# Mutating a minibinder against YfcL

The target is the YfcL protein from Oceanospirillales.

Target sequence: MQPPAYNKRAQQLHFTLSEMEQTAPAEQLFALGYLIPQIELVAEHADIPDDADFDQVFETWLSQVFNEDDLSQEDRDEIHSVWHQARLATPR

Starting binder sequence: KKLRIRYKKIKIGGKLRAVLYIKAEDDDEEEKEIIIEILRRFLRILISKKEPITLTIVIDKGVDIEDAIEEIVKEFEEKREGNIEVIIIKR

This is the structural model for those sequences.
Amino acid sequence: MQPPAYNKRAQQLHFTLSEMEQTAPAEQLFALGYLIPQIELVAEHADIPDDADFDQVFETWLSQVFNEDDLSQEDRDEIHSVWHQARLATPR
Amino acid sequence: KKLRIRYKKIKIGGKLRAVLYIKAEDDDEEEKEIIIEILRRFLRILISKKEPITLTIVIDKGVDIEDAIEEIVKEFEEKREGNIEVIIIKR
């Protein structure tokens, strides 16, 4: 299956995360507040080919920023859970 | 739900710059408690940093939470021994 265009996938995921935020329980707000700005940063990366898989690029970036932020495993798990939910709600 | 929180950081010339954006449309105690809990989580991220940090906290609605934020920021500044500059902007 052909992955969607990089920028289109980024816009779809950003919209999904924004919609999740509207109805999110309080315990998801940290993860959403972390994720949404990261989507915006990765979407604006200038050197990424159009046919790159946004999800893979983003997950690689997220792993890097988790390490830079020295996040606890609990925080990493919460952010990953919300990210996974957004991916499932945003079909390719 | 009208509560929005955004945490963005960038590093320019070896200095870490972070912005915490808070937008709330209601001025109630339940929403304030949620904001405080989330603020503490984001501040914990910054405690682990060794470089100087400029943190800007932007409050983008009539949420009356400034005193509580200042109290928490004092605790964080003490742990950082003055390696943080915190700016609070109410819009």

Every structure and outcome here comes from prediction, not from laboratory measurement.

## Arginine 41 to serine, serine 48 to lysine

Problem: Is this pair of helix mutations predicted to improve or spoil binding relative to the template, the best binder so far?

Solution: It is predicted to spoil it badly, leaving no reliable pose. Binder Arg41 packs against target Phe30 and forms salt bridges with Asp75 and Glu78, which short, uncharged serine cannot replace. Binder Ser48 only grazes the target. Losing arginine is the likelier cause, though neither mutation is isolated.

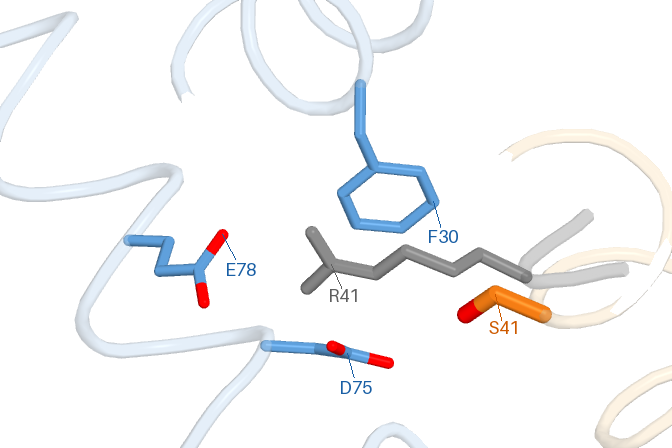
Arginine 41 to serine, overlaid on the template pose by target Phe30, Asp75 and Glu78 (old side chain gray, new orange, target blue). Here and below, any dashes link polar atoms that lie close in one sampled model; the text follows the consensus of the predictions, so the two can differ.

## Lysine 9 to asparagine, isoleucine 45 to arginine

Problem: Are these strand and helix mutations expected to be deleterious to binding?

Solution: Yes, severely; the candidate has no dependable placement. Asparagine gives up the salt bridge from binder Lys9 to target Asp69. Arginine puts a charge where binder Ile45 nestles among target Phe30, Tyr34, Asp69 and Leu71, a largely hydrophobic site. Either could contribute.

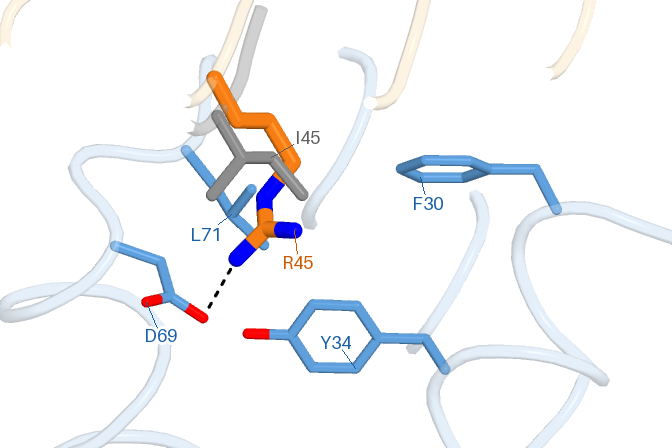
Isoleucine 45 to arginine, with target Phe30, Tyr34, Asp69 and Leu71.

## Arginine 6 to lysine

Problem: Does arginine 6 to lysine hurt predicted binding?

Solution: Yes, greatly. From the binder's strand, Arg6 forms a salt bridge with target Glu21 and rests on Ile36 and Pro37. Lysine merely brushes target Gly33, and the pose moves. Charge alone seems insufficient: arginine's reach and broad guanidinium group probably matter.

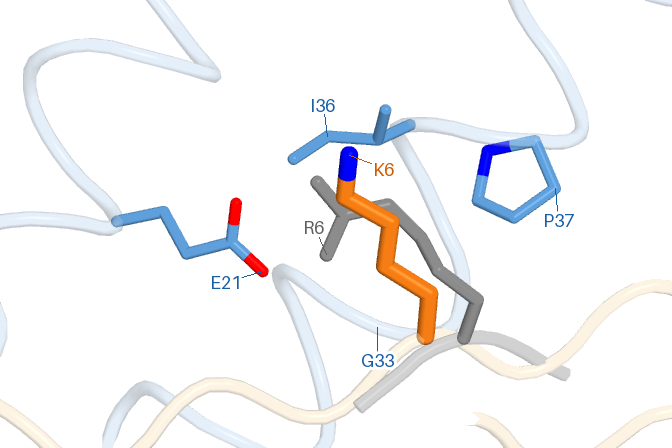
Arginine 6 to lysine, with target Glu21, Gly33, Ile36 and Pro37.

## Phenylalanine 42 to tyrosine

Problem: Does phenylalanine 42 to tyrosine tend to improve or spoil modelled binding?

Solution: It spoils it badly. Phe42, on the binder's helix, lies against target Phe30, Gly33 and Tyr34. Tyrosine keeps only Phe30, the pose shifts, and binder Ile45 loses target Tyr34. This snug site apparently cannot accommodate an added hydroxyl.

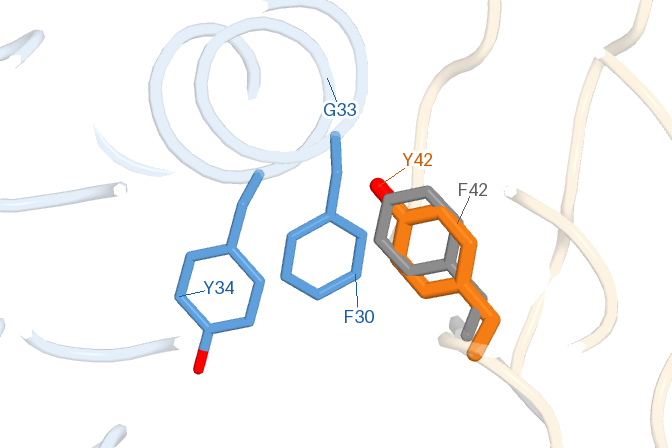
Phenylalanine 42 to tyrosine, with target Phe30, Gly33 and Tyr34.

## Isoleucine 45 to tryptophan

Problem: Is isoleucine 45 to tryptophan deleterious to predicted binding?

Solution: Yes, severely, and no trustworthy pose emerges. Tryptophan is hydrophobic too, but is probably too bulky for the space that isoleucine fills among target Phe30, Tyr34, Asp69 and Leu71.

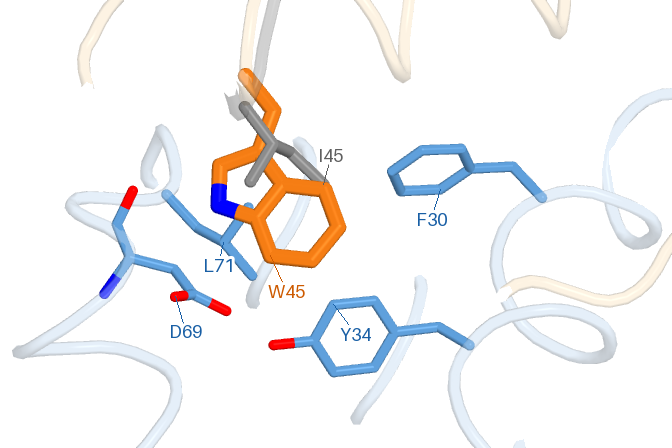
Isoleucine 45 to tryptophan, with target Phe30, Tyr34, Asp69 and Leu71.

## Lysine 2 to leucine, lysine 49 to arginine

Problem: Do these loop mutations hurt predicted binding?

Solution: No, they help, and the candidate becomes the template. Binder Leu2 reaches target Gln22, whereas lysine had no lasting contact. Binder Arg49 keeps the salt bridge to target Asp69 and packs against Glu68, replacing a hydrogen bond to its backbone. Added packing may explain the gain, but the credit cannot be divided.

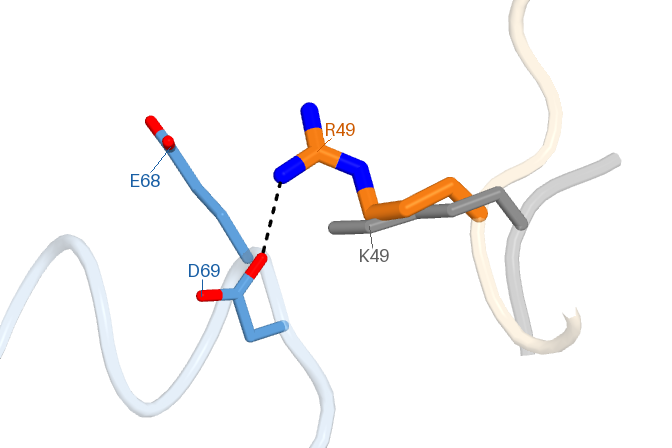
Lysine 49 to arginine, with target Glu68 and Asp69.

## Lysine 8 to tyrosine

Problem: Is lysine 8 to tyrosine expected to improve or spoil binding?

Solution: It is expected to improve it, and Tyr8 joins the template. Both side chains reach from the binder's strand to target Pro37. Aromatic rings often sit well against proline, but the unchanged contact does not itself explain the gain.

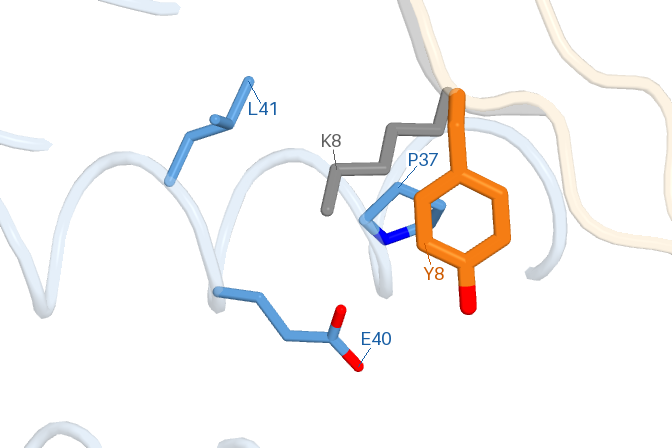
Lysine 8 to tyrosine, with target Pro37, Glu40 and Leu41.

## Isoleucine 5 to glutamate, arginine 41 to histidine

Problem: Is this combination deleterious to modelled binding?

Solution: Yes, severely, with no credible pose. Binder Ile5, in the strand, skims target Glu21, Leu29 and Gly33, so glutamate could bring like charges together. Shorter, mostly neutral histidine is unlikely to sustain the salt bridges to target Asp75 and Glu78. Both mutations are suspect.

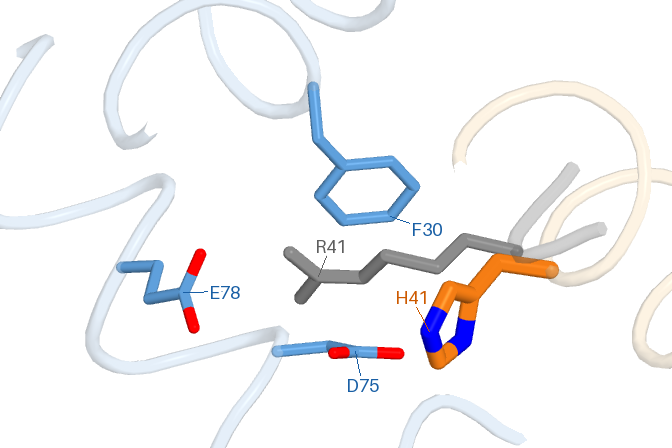
Arginine 41 to histidine, overlaid on the template pose by target Phe30, Asp75 and Glu78.

## Arginine 6 to proline, phenylalanine 42 to tyrosine

Problem: Does this pair hurt predicted binding?

Solution: Yes, greatly. Proline, a poor strand residue, forfeits salt bridges to target Glu21 and Glu40 and packing on Ile36, only grazing Gly33. Binder Tyr42 touches target Phe30 and hydrogen-bonds to its backbone, but again loses Gly33 and Tyr34.

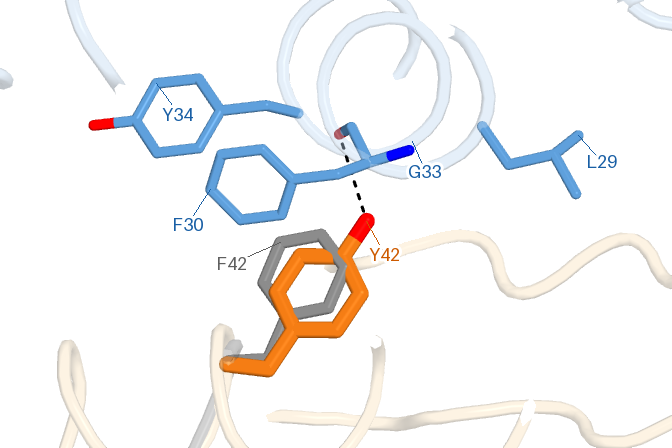
Phenylalanine 42 to tyrosine, with target Leu29, Phe30, Gly33 and Tyr34.

## Leucine 3 to isoleucine, tyrosine 7 to leucine

Problem: Do these strand mutations improve or spoil predicted binding?

Solution: They improve it, and both enter the template. Binder Ile3 still packs against target Leu29. Binder Leu7 keeps the backbone hydrogen bond to target Gly33 but gives up packing on Tyr34. Elsewhere, binder Arg6 gains target Gly33 while binder Leu2 loses target Gln22. The strand may settle better, though neither mutation is tested alone.

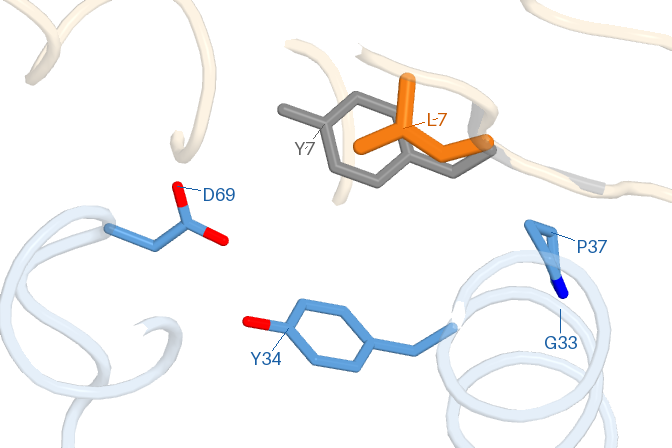
Tyrosine 7 to leucine, with target Gly33, Tyr34, Pro37 and Asp69.

## Phenylalanine 42 to tryptophan, isoleucine 45 to leucine

Problem: Are these helix mutations expected to be deleterious to binding?

Solution: Yes, severely. Binder Trp42 still contacts target Phe30, Gly33 and Tyr34, but binder Leu45 retains only target Asp69 and Leu71, losing both aromatic partners. Binder Ile38 also loses target Phe30. The larger ring may prop the helix away, or leucine's branching may fit poorly.

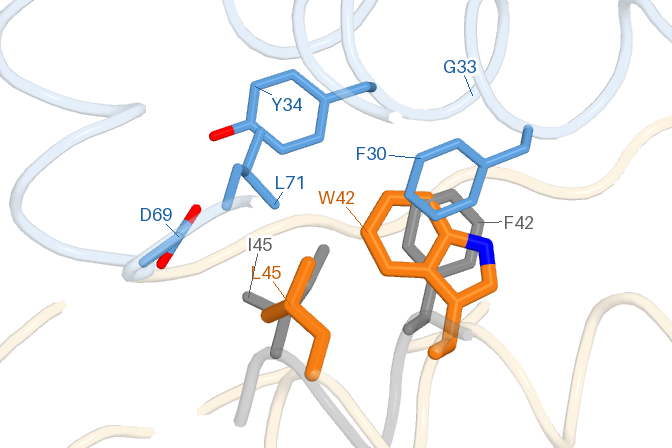
Phenylalanine 42 to tryptophan and isoleucine 45 to leucine, with target Phe30, Gly33, Tyr34, Asp69 and Leu71.

## Lysine 9 to isoleucine

Problem: Does lysine 9 to isoleucine hurt modelled binding?

Solution: No, it is essentially unchanged, and the template stays. The salt bridge to target Asp69 dwindles to a glancing touch, while binder Leu2 regains target Gln22. That bridge looks dispensable, which points toward Arg45 as the trouble in the earlier Asn9 candidate.

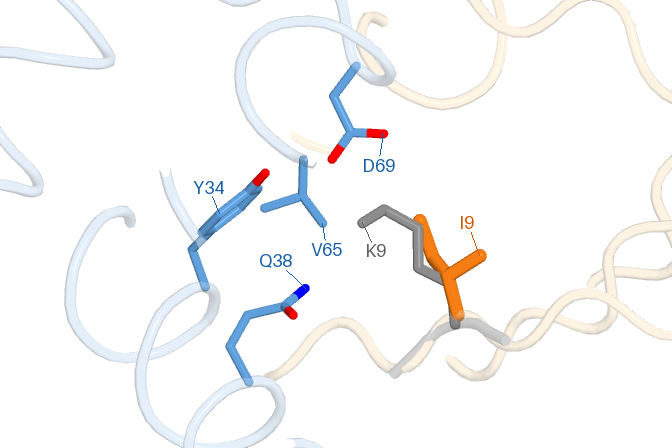
Lysine 9 to isoleucine, with target Tyr34, Gln38, Val65 and Asp69.

## Tyrosine 8 to aspartate, isoleucine 10 to lysine

Problem: Is this strand pair predicted to improve or spoil binding?

Solution: It seems to do neither and is not kept. Binder Asp8 still meets target Pro37 but sits near the like charge of Glu40. Binder Lys10 packs against target Leu41, which isoleucine scarcely reached. A loss and a gain may cancel.

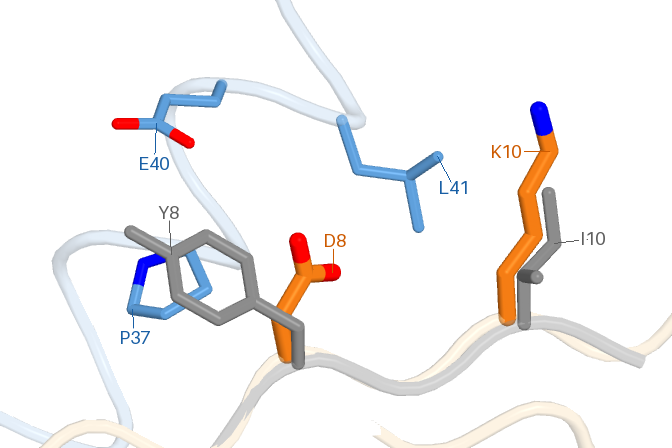
Tyrosine 8 to aspartate and isoleucine 10 to lysine, with target Pro37, Glu40 and Leu41.

## Leucine 7 to tyrosine, arginine 41 to tryptophan

Problem: Are these mutations deleterious to predicted binding?

Solution: Yes, severely. Binder Trp41 holds none of arginine's contacts, and binder Tyr7 trades its backbone bond to target Gly33 for packing on Phe30. Binder Arg4 and Ser48 also lose target Glu21 and Asp69, respectively. Earlier templates tolerated Tyr7, so losing Arg41 is the likelier cause.

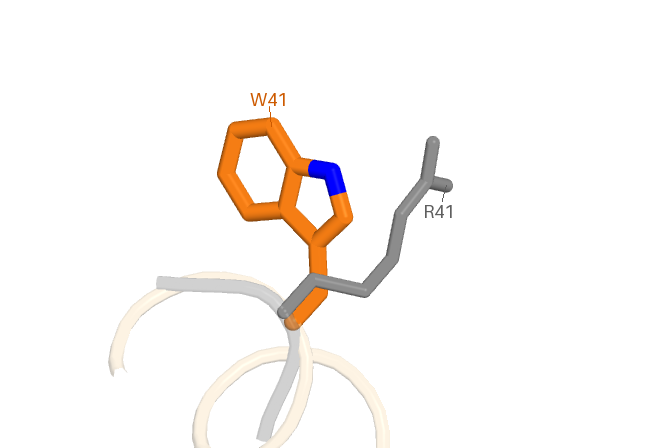
Arginine 41 to tryptophan, with the old binder overlaid on the new pose and no target residue near enough to draw.

## Serine 48 to lysine, isoleucine 65 to leucine

Problem: Does this pair hurt computed binding?

Solution: No, it is about the same, and the template stands. Binder Lys48 swaps serine's hydrogen bond to the backbone of target Asp69 for one to that of Asp70, where it also packs. Binder Leu2 regains target Gln22, while loop position 65 stays out of steady contact. This tolerance further implicates Ser41 in the first candidate.

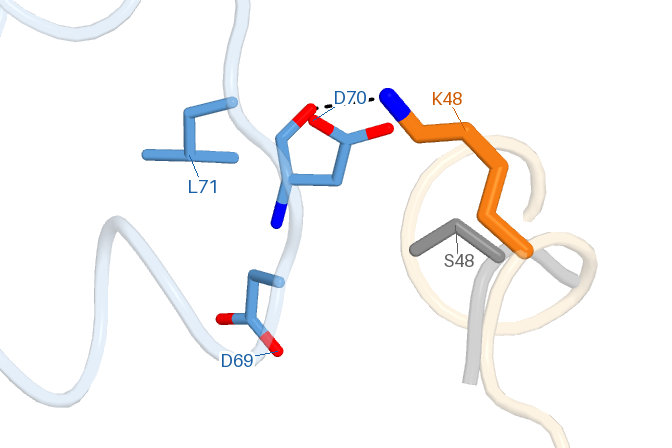
Serine 48 to lysine, with target Asp69, Asp70 and Leu71.

## Arginine 44 to methionine

Problem: Does arginine 44 to methionine improve or spoil predicted binding?

Solution: It seems to do neither, so arginine remains. Neither side chain holds a contact with the target from this helix position, suggesting that its charge matters little.

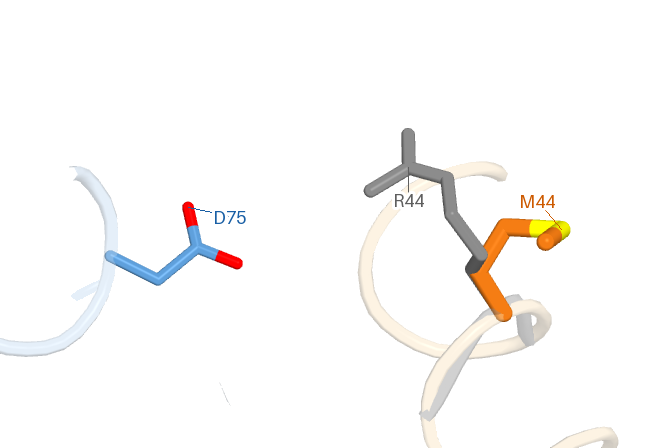
Arginine 44 to methionine, with target Asp75.

## Phenylalanine 42 to glutamine, arginine 44 to isoleucine

Problem: Is this helix pair deleterious to modelled binding?

Solution: Yes, severely. Binder Gln42 keeps target Phe30 but loses Gly33 and Tyr34, and binder Arg6 loses that glycine too. Position 44 remains unengaged, so replacing a flat hydrophobic ring with a polar amide probably does the damage.

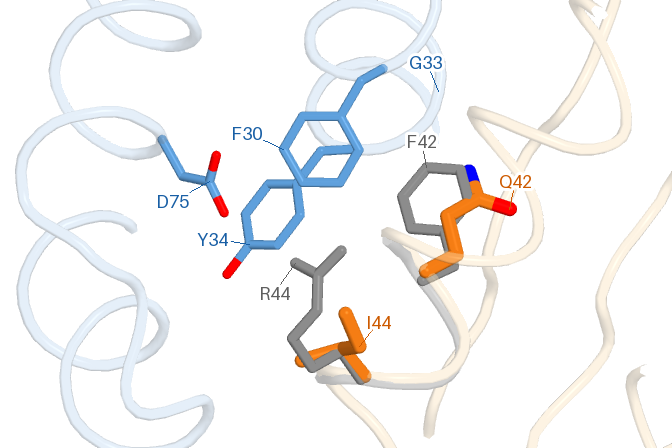
Phenylalanine 42 to glutamine and arginine 44 to isoleucine, with target Phe30, Gly33, Tyr34 and Asp75.

## Isoleucine 5 to valine, phenylalanine 42 to arginine

Problem: Do these mutations hurt predicted binding?

Solution: Yes, greatly; the placement becomes unreliable. Valine trims a side chain that only skims target Leu29 and Gly33. Arginine brings charge to the aromatic site at target Phe30 and Tyr34, making it the stronger suspect.

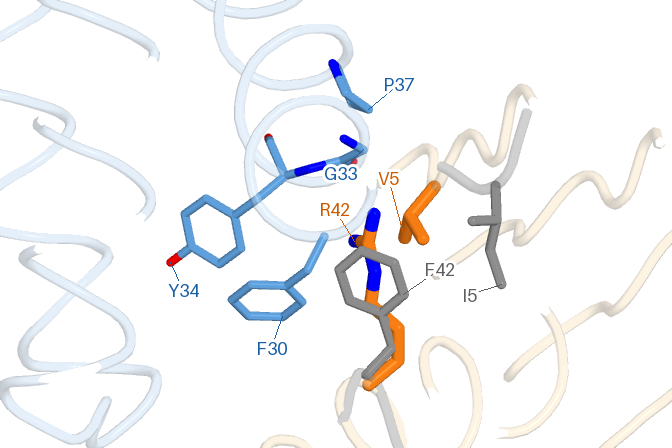
Isoleucine 5 to valine and phenylalanine 42 to arginine, overlaid on the template pose by target Phe30, Gly33, Tyr34 and Pro37.

## Leucine 7 to isoleucine, arginine 44 to lysine

Problem: Is this pair expected to improve or spoil binding?

Solution: It is expected to spoil it, and the template stays. Binder Ile7 preserves the backbone bond to target Gly33, and binder Lys44 is as unengaged as arginine. The contacts do not explain the decline.

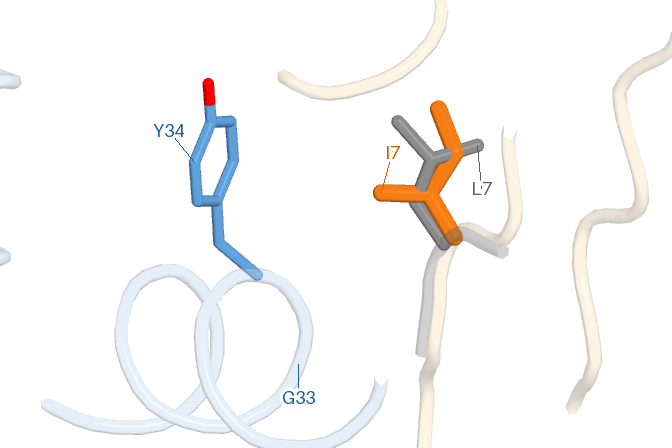
Leucine 7 to isoleucine, with target Gly33 and Tyr34.

## The resulting design

The best design carries lysine 2 to leucine, leucine 3 to isoleucine, tyrosine 7 to leucine, lysine 8 to tyrosine and lysine 49 to arginine. It is predicted to bind far better than the starting binder, with a confidently modelled interface.

Final binder sequence: KLIRIRLYKIKIGGKLRAVLYIKAEDDDEEEKEIIIEILRRFLRILISRKEPITLTIVIDKGVDIEDAIEEIVKEFEEKREGNIEVIIIKR

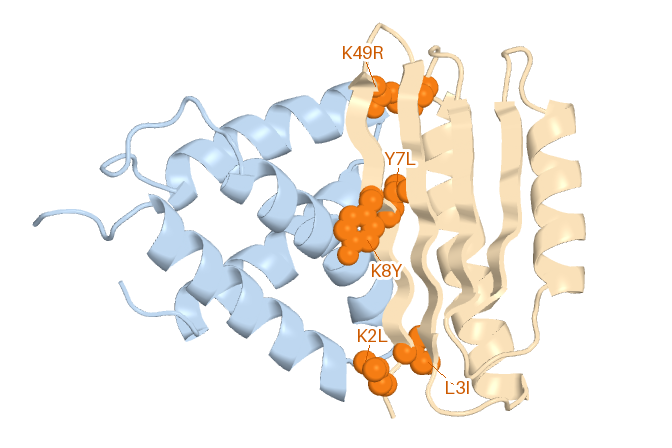
The final complex, with the target pale blue, the binder pale orange and mutated side chains as orange spheres.

## What YfcL wants from a binder

On the binder's helix, the predictions favor phenylalanine at 42 and isoleucine at 45, fitted against target Phe30 and Tyr34, with Arg41 reaching target Asp75 and Glu78. On the strand, they favor arginine at 6, pairing with target Glu21 and Glu40, and a backbone hydrogen bond from position 7 to target Gly33.

Around this core, they favor binder Tyr8 against target Pro37 and, as pairs, binder Ile3 with Leu7 and Leu2 with Arg49, the last meeting target Glu68 and Asp69. Binder positions 9, 44 and 48 appear more forgiving.

The predictions disfavor extra bulk, polarity or charge at binder positions 42 and 45, and every tested replacement of Arg6 or Arg41, even lysine at 6.